Reshaping a nanobody against a cupin domain

The target is a cupin type-2 domain-containing protein from an unclassified Candidatus Omnitrophota bacterium, and the sequence may represent just one domain of it.

Target sequence: MARVVTRSYRRPGKLLPQSARHFKGRSIRLPAGEAVEWHSTRRREEVILIFRGSVSLEVRDGDGRIHATRLTDGRLAFITPQVWHRVVNRSRRQAHYLYITA

The binder is a 123-residue nanobody with this starting sequence: QVKLEESGGGSVQAGGSLRLSCAASGHIPRFYSMGWFRQVPGKEREGVARISSEGGIIWYADSVRDRFTISQDNAKNTVYLQMNSLKLEDTAIYYCTLRYWKYDGDIERISVWGQGTQVTVSS

Structure prediction before any mutation:
Amino acid sequence: MARVVTRSYRRPGKLLPQSARHFKGRSIRLPAGEAVEWHSTRRREEVILIFRGSVSLEVRDGDGRIHATRLTDGRLAFITPQVWHRVVNRSRRQAHYLYITA
Amino acid sequence: QVKLEESGGGSVQAGGSLRLSCAASGHIPRFYSMGWFRQVPGKEREGVARISSEGGIIWYADSVRDRFTISQDNAKNTVYLQMNSLKLEDTAIYYCTLRYWKYDGDIERISVWGQGTQVTVSS
């Protein structure tokens, strides 16, 4: 049944209902000094949006080099499939972000 | 798969000092944090101090900042909590933790908890 479903993206946890067929996503509260370790979203595209604090988005290229981009409140990153990355909170404050994949 | 071995603790008079230690073994991830939570019976656990595995990122609860010092020996995957100027309010069970986050189709926070160490501060 088609309808509008809403929830706060500020509350940690799943962002999309189970009925969503293509999108997956979560709101994350990442404590200072912690990281979501190296991974890829395999065949899925990913958007990451920071809505409080900052994170370091670290990406491993084909040569094994690591490229770091700082994302702060109001910034969005798009990550293509198969890209190995991690999200690191190198600051002294909790970071709030969400990701959506498809 | 990760084990924590705690030591230290005990009873001390107010104003005194204690040192807790916690050693991690097993399949330890590359990026993690270690630290302590504490719990007074009947109350929720509260964070005390935390240090990143790469070093340099340290967090303290406001109630213990300036009195407690967390440090690490990464060669031994061990952290220490030096507790100085102890107050009656510091009486609690102190739980060592190791925490990391991984992606396996979804983001998952993994928390490993020690058995807990009683700290009792008396007047």

The site spans strands and loops of the target. It offers a nonpolar patch around Ile28, Leu30, Val36 and Tyr99, the acids Glu34 and Glu37, and the bases Arg26 and Arg86. All three of the nanobody's binding loops, CDR1, CDR2 and CDR3, touch it. Residues are numbered sequentially along each chain, without an antibody numbering scheme.

Every structure and outcome here comes from computer prediction, and real binding may differ. Each round mutates the current lead, initially the starting nanobody, and is compared with it.

Q: What happens on changing glutamate 54 to arginine?

A: In CDR2, Glu54 forms a salt bridge with the target's Arg86. Predicted binding is weaker after the mutation, so it is dropped. Arg54 finds no lasting partner, and the binder's Tyr103 leaves the target's His39. Reversing the charge probably turns attraction to Arg86 into repulsion.

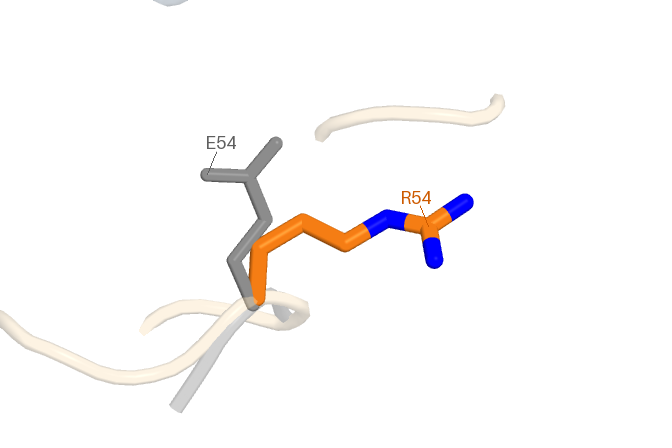
Glutamate 54 to arginine, with no target residue near enough to draw; close-ups show old side chains in gray, new ones in orange and target residues in blue. These views use one predicted model apiece and draw its polar contacts as dashes; the description keeps to bonds found in a majority of the models.

Q: How about glutamate 54 to glutamine with tryptophan 101 to histidine?

A: Besides the Glu54 bridge, this alters CDR3's Trp101, which lies against the target's Ile28, Leu30, Pro31, Glu34 and Val36 and hydrogen-bonds to Glu34 and, backbone to backbone, Glu37. The variant is predicted to bind more weakly and is set aside. Neutral Gln54 loses the bridge, while the smaller His101 keeps only Val36. Either loss could be responsible.

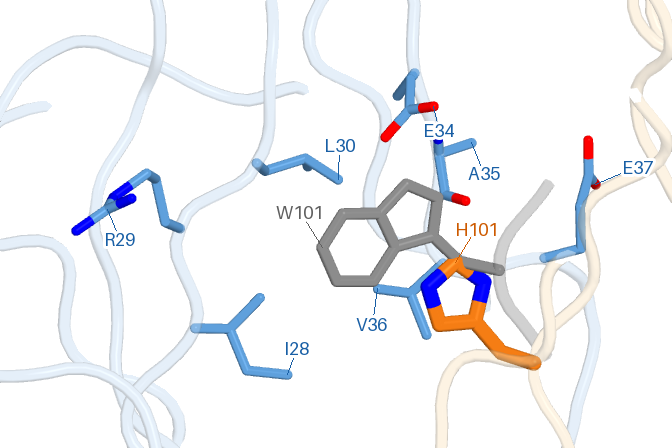
Tryptophan 101 to histidine near the target's Ile28, Leu30, Glu34 and Val36.

Q: What does tryptophan 101 to asparagine do?

A: This replaces the same broadly packed ring with a small amide. The mutation is predicted to be tolerated, without gain, and Trp101 stays. Asn101 hydrogen-bonds to the backbone of the target's Glu37, and the nanobody shifts. Its Phe31 reaches the target's Trp84 and its Glu54 reaches Trp38 and Arg60, while Tyr103 loses its contacts. The new interactions may offset the lost ones.

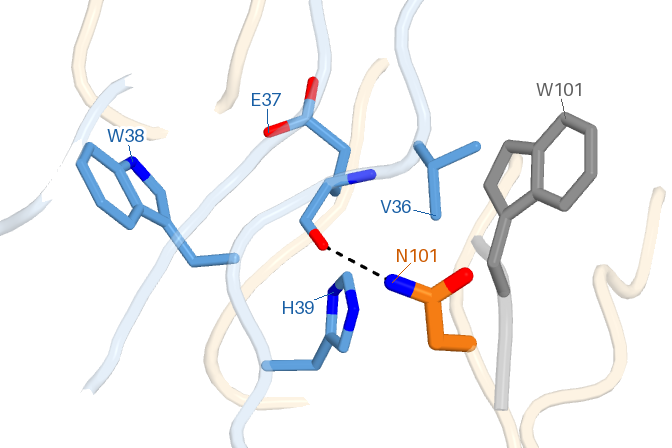
Tryptophan 101 to asparagine beside the target's Val36, Glu37, Trp38 and His39.

Q: What follows from serine 33 to histidine?

A: CDR1's Ser33 touches and hydrogen-bonds to the target's Glu34. Predicted binding hardly changes, and the current lead remains. His33 rests against the target's Glu34 and Ala35 without the hydrogen bond, suggesting that this bond is replaceable.

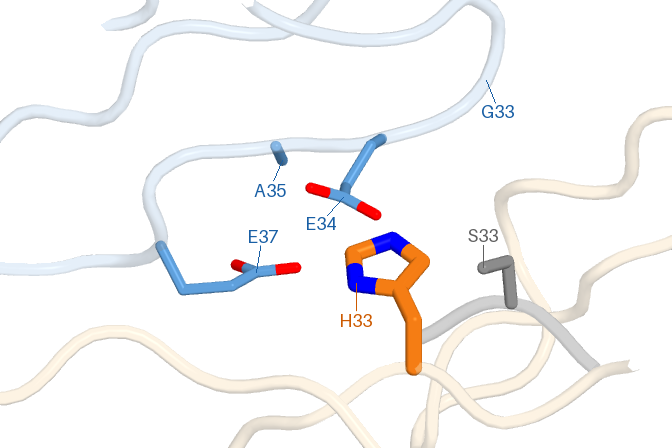
Serine 33 to histidine beside the target's Glu34 and Ala35.

Q: And arginine 50 to valine?

A: Arg50, in CDR2, donates a hydrogen bond to the backbone of the target's Ala32. The mutation is predicted to be severely damaging and is discarded. Val50 makes no stable contact, probably because a short hydrocarbon side chain can neither reach that backbone nor bond to it.

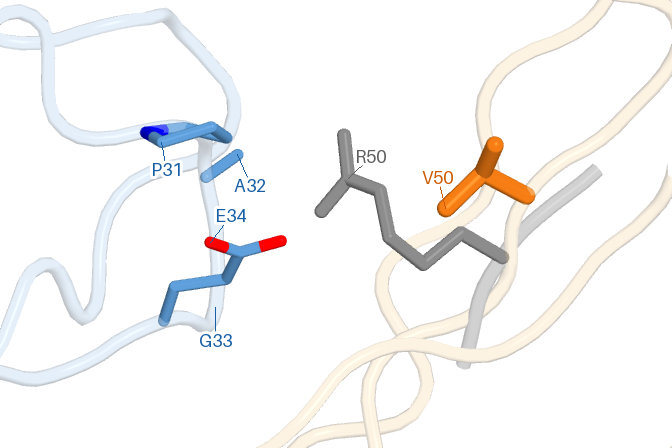
Arginine 50 to valine near the target's Pro31, Ala32, Gly33 and Glu34.

Q: How does glutamate 54 to aspartate fare?

A: This shortens the acid that pairs with the target's Arg86. Predicted binding is about the same, so Glu54 is retained. Asp54 still forms the salt bridge. Alongside the arginine result, this suggests that charge matters more here than exact length.

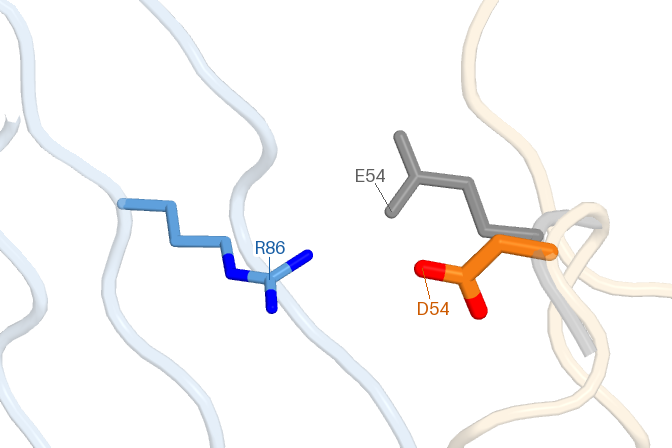
Glutamate 54 to aspartate with the target's Arg86.

Q: What about serine 33 to threonine?

A: The mutation adds a methyl group to the residue that hydrogen-bonds to the target's Glu34. It is computed to be roughly neutral and is not kept. Thr33 only grazes Glu34, again implying that little depends on the serine's bond.

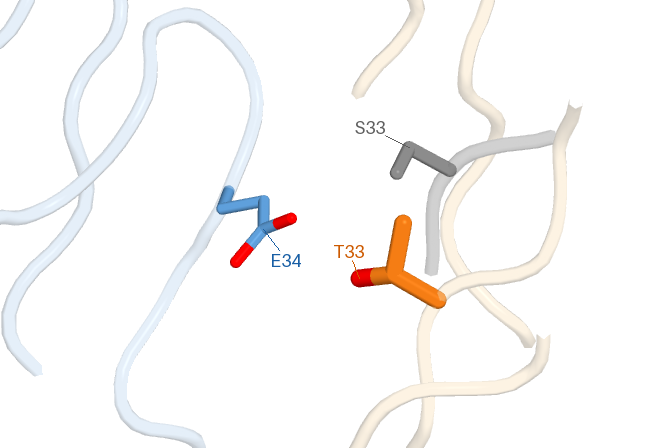
Serine 33 to threonine beside the target's Glu34.

Q: What comes of tyrosine 103 to leucine with aspartate 106 to tryptophan?

A: In CDR3, Tyr103 sits against the target's His39 and Thr41, while Asp106 forms a salt bridge with Arg26 and a hydrogen bond to Tyr99. The pair is predicted to weaken binding greatly and is dropped. Leu103 keeps only His39. Trp106 spreads across the target's Lys14, Lys24, Gly25 and Arg26 but makes neither polar bond. Losing an acid in such basic surroundings is plausibly costly, though the leucine may also contribute.

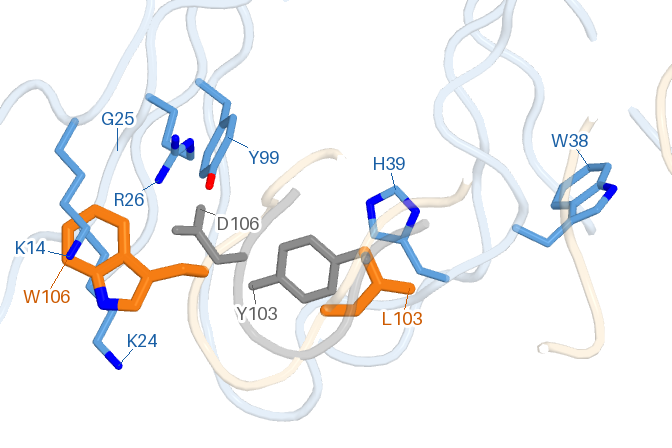
Aspartate 106 to tryptophan and tyrosine 103 to leucine, with the target's Lys14, Lys24, Arg26, His39 and Tyr99.

Q: How does the design respond to arginine 50 to tyrosine with tyrosine 103 to phenylalanine?

A: These residues hold the target's Ala32 backbone and its His39 and Thr41, respectively. The combination is computed to be unfavorable, leaving the current lead in place. Tyr50 hydrogen-bonds to the target's Glu34 instead, and Phe103 merely brushes Ser40 and Arg42. The nanobody moves, gaining some contacts but drawing Trp101 off the target's Ile28 and Leu30. Neither mutation can be singled out.

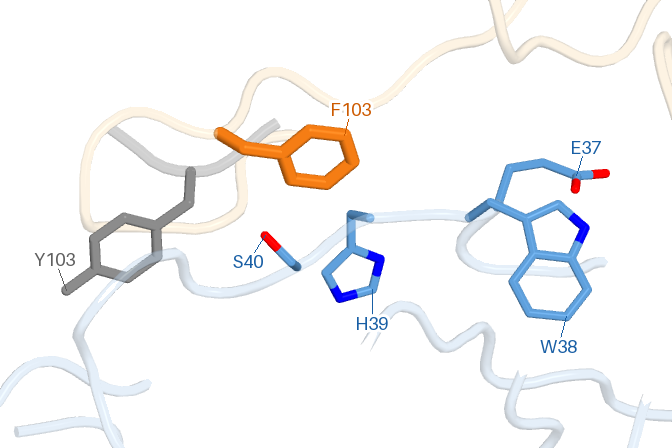
Tyrosine 103 to phenylalanine near the target's Trp38, His39 and Ser40.

Q: What is the effect of isoleucine 28 to leucine with phenylalanine 31 to tyrosine?

A: Both are in CDR1. The binder's Ile28 has no persistent contact, whereas Phe31 touches the target's Ala35, Glu37 and Val88 and makes a backbone hydrogen bond to Glu37. The pair is predicted to be tolerated, with no real gain, and is not adopted. Leu28 stays unengaged, and Tyr31 lies against the target's Glu37 and Trp38. An aromatic ring seems able to settle here in more than one way.

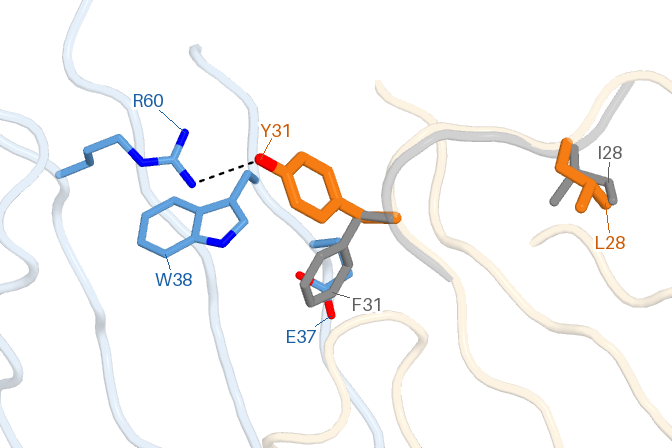
Phenylalanine 31 to tyrosine and isoleucine 28 to leucine, with the target's Glu37, Trp38 and Arg60.

Q: What does serine 52 to threonine bring?

A: CDR2's Ser52 nestles against the target's Gly33. The variant is predicted to bind more weakly, so it is left behind. Thr52 makes only glancing contact with the target's Gly33 and Glu37, although the binder's Glu54 gains a salt bridge to Arg60. Branching close to the backbone may spoil the fit.

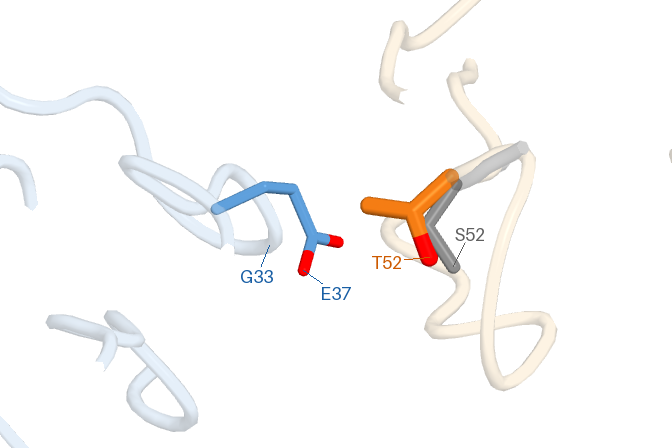
Serine 52 to threonine near the target's Gly33 and Glu37.

Q: And phenylalanine 31 to leucine with serine 52 to aspartate?

A: Phe31 covers the target's Ala35, Glu37 and Val88, and Ser52 meets Gly33. Predicted binding is weaker, and both mutations are discarded. In a shifted pose, Leu31 touches the target's Trp38 and Trp84, and Asp52 pairs with Arg86, while the binder's Trp101 loses Leu30. The new salt bridge apparently cannot make up for the displaced packing.

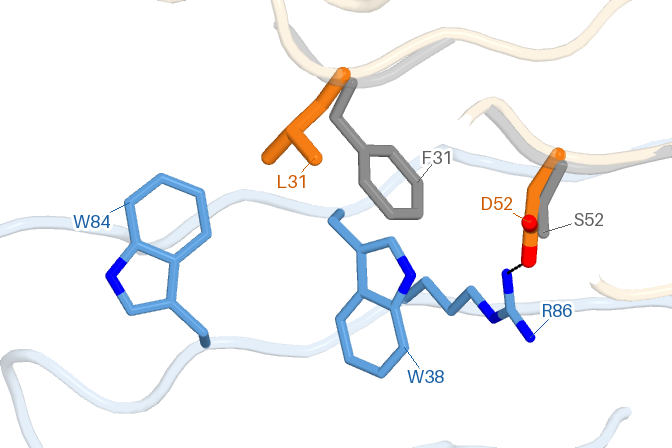
Phenylalanine 31 to leucine and serine 52 to aspartate, with the target's Trp38, Trp84 and Arg86.

Q: What results from serine 52 to arginine with isoleucine 57 to leucine?

A: Both CDR2 residues touch the target's Gly33, and Ile57 also meets Ala32. Together the mutations are predicted to strengthen binding, and this variant becomes the current lead. Arg52 keeps Gly33 and forms a salt bridge with the target's Glu37, despite the like charge of Arg86 nearby. Leu57 touches Gly33 and Arg90. The binder's Ser33 gains a hydrogen bond to the Gly33 backbone, and its Trp59 engages the target's Arg92. The bridge and wider footprint are plausible causes, but the credit belongs to the pair.

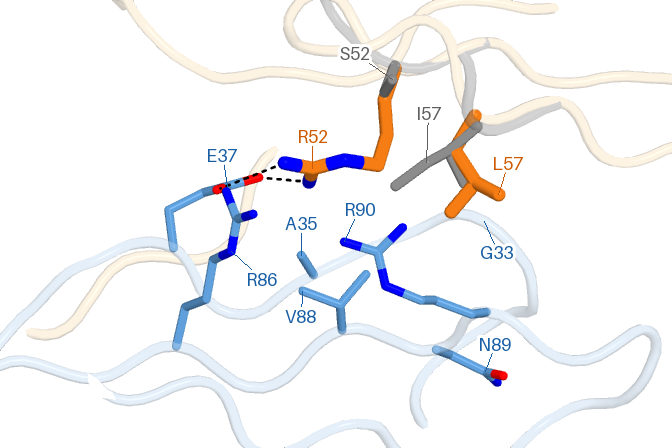
Isoleucine 57 to leucine and serine 52 to arginine, with the target's Gly33, Glu37, Arg86 and Arg90.

Q: How does isoleucine 107 to valine compare?

A: In CDR3, Ile107 rests on the target's Ile28, Val36 and Tyr99, with a backbone hydrogen bond to Tyr99. The mutation is predicted to be advantageous and joins the current lead. Val107 keeps the same interactions, so the contacts do not explain the gain.

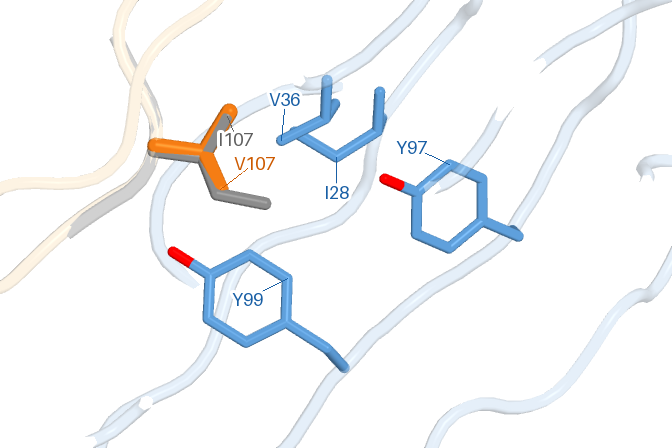
Isoleucine 107 to valine among the target's Ile28, Val36 and Tyr99.

Q: What about tyrosine 103 to tryptophan with glycine 105 to serine?

A: Tyr103 lies on the target's His39 and Thr41, and nearby Gly105 skims Lys24. Predicted binding is far weaker, so neither mutation is kept. Trp103 extends to the target's Tyr99 and Thr101, while Ser105 still only skims Lys24. Elsewhere, the binder's Ser33 loses its bond to Gly33 and its Arg99 comes off Glu34. A bulkier ring or the loss of glycine's flexibility could strain CDR3.

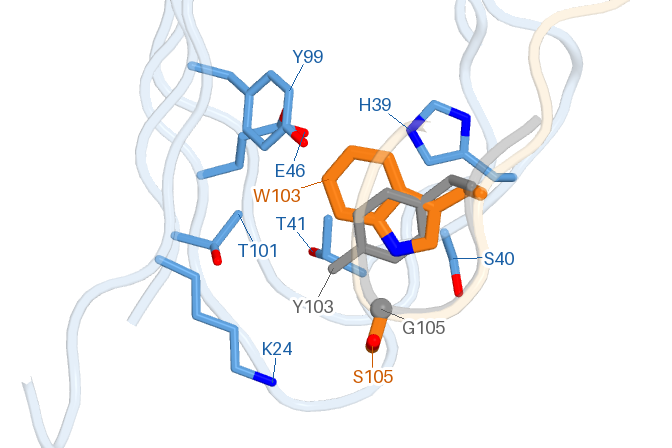
Tyrosine 103 to tryptophan and glycine 105 to serine, with the target's Lys24, His39, Thr41, Tyr99 and Thr101.

Q: What happens with arginine 50 to tryptophan?

A: In the current lead, Arg50 bonds to the target's Ala32 backbone and also forms a salt bridge with Glu34. The mutation is computed to be unfavorable and is dropped. Trp50 scarcely reaches Glu34, and the binder's Arg52, Arg65 and Arg99 each lose packing against the target. As with valine, the replacement probably lacks arginine's combination of reach, charge and hydrogen bonding.

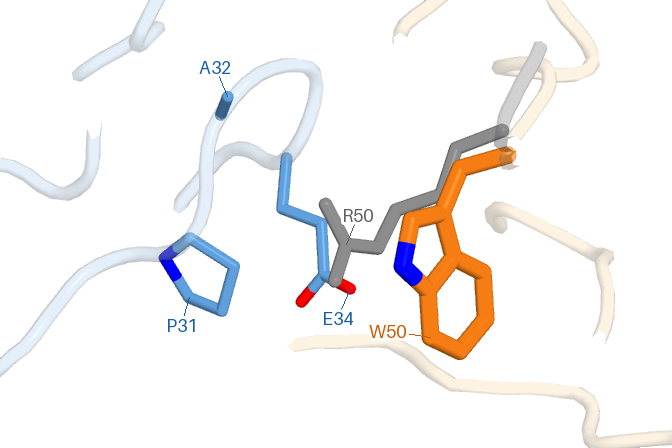
Arginine 50 to tryptophan near the target's Pro31, Ala32 and Glu34.

The best design overall carries serine 52 to arginine, isoleucine 57 to leucine and isoleucine 107 to valine. It is predicted to bind much more tightly than the starting nanobody, with a confidently modelled interface.

Final sequence: QVKLEESGGGSVQAGGSLRLSCAASGHIPRFYSMGWFRQVPGKEREGVARIRSEGGLIWYADSVRDRFTISQDNAKNTVYLQMNSLKLEDTAIYYCTLRYWKYDGDVERISVWGQGTQVTVSS

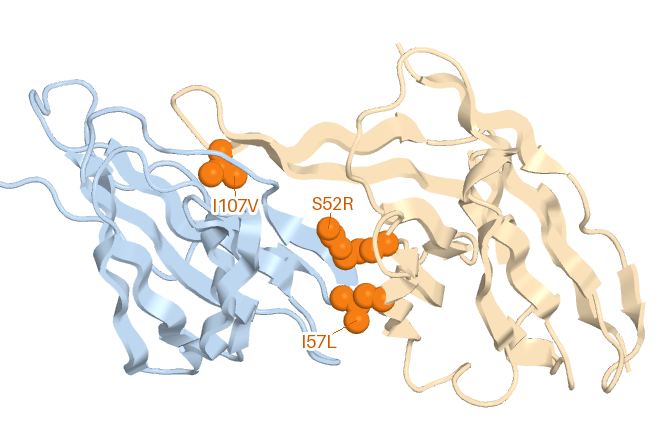
The whole final complex, with the target in pale blue, the binder in pale orange and side chains that differ from the start as orange spheres.

For this target, the predictions favor charges matched to their partners. The binder's Arg50 and Arg99 meet the target's Glu34, with Arg50 also holding the Ala32 backbone. Arg52, favored together with Leu57, reaches Glu37. Either acid at binder position 54 suits the target's Arg86, and Asp106 pairs with Arg26. The binder's Trp59 and framework Asp62 extend the interface to the target's Arg92, though neither is tested by mutation.

On the nonpolar patch, the predictions favor valine over isoleucine at binder position 107. Trp101 covers much of this surface, although asparagine is tolerated in a shifted pose. An aromatic residue suits position 31, and position 33 accepts serine, threonine or histidine in the starting design.

The changes to avoid, by these predictions, are replacing Arg50, reversing the charge at 54 and putting threonine at 52. Tyr103, Gly105 and Asp106 are also best kept, with the caveat that their replacements are only seen in paired mutations.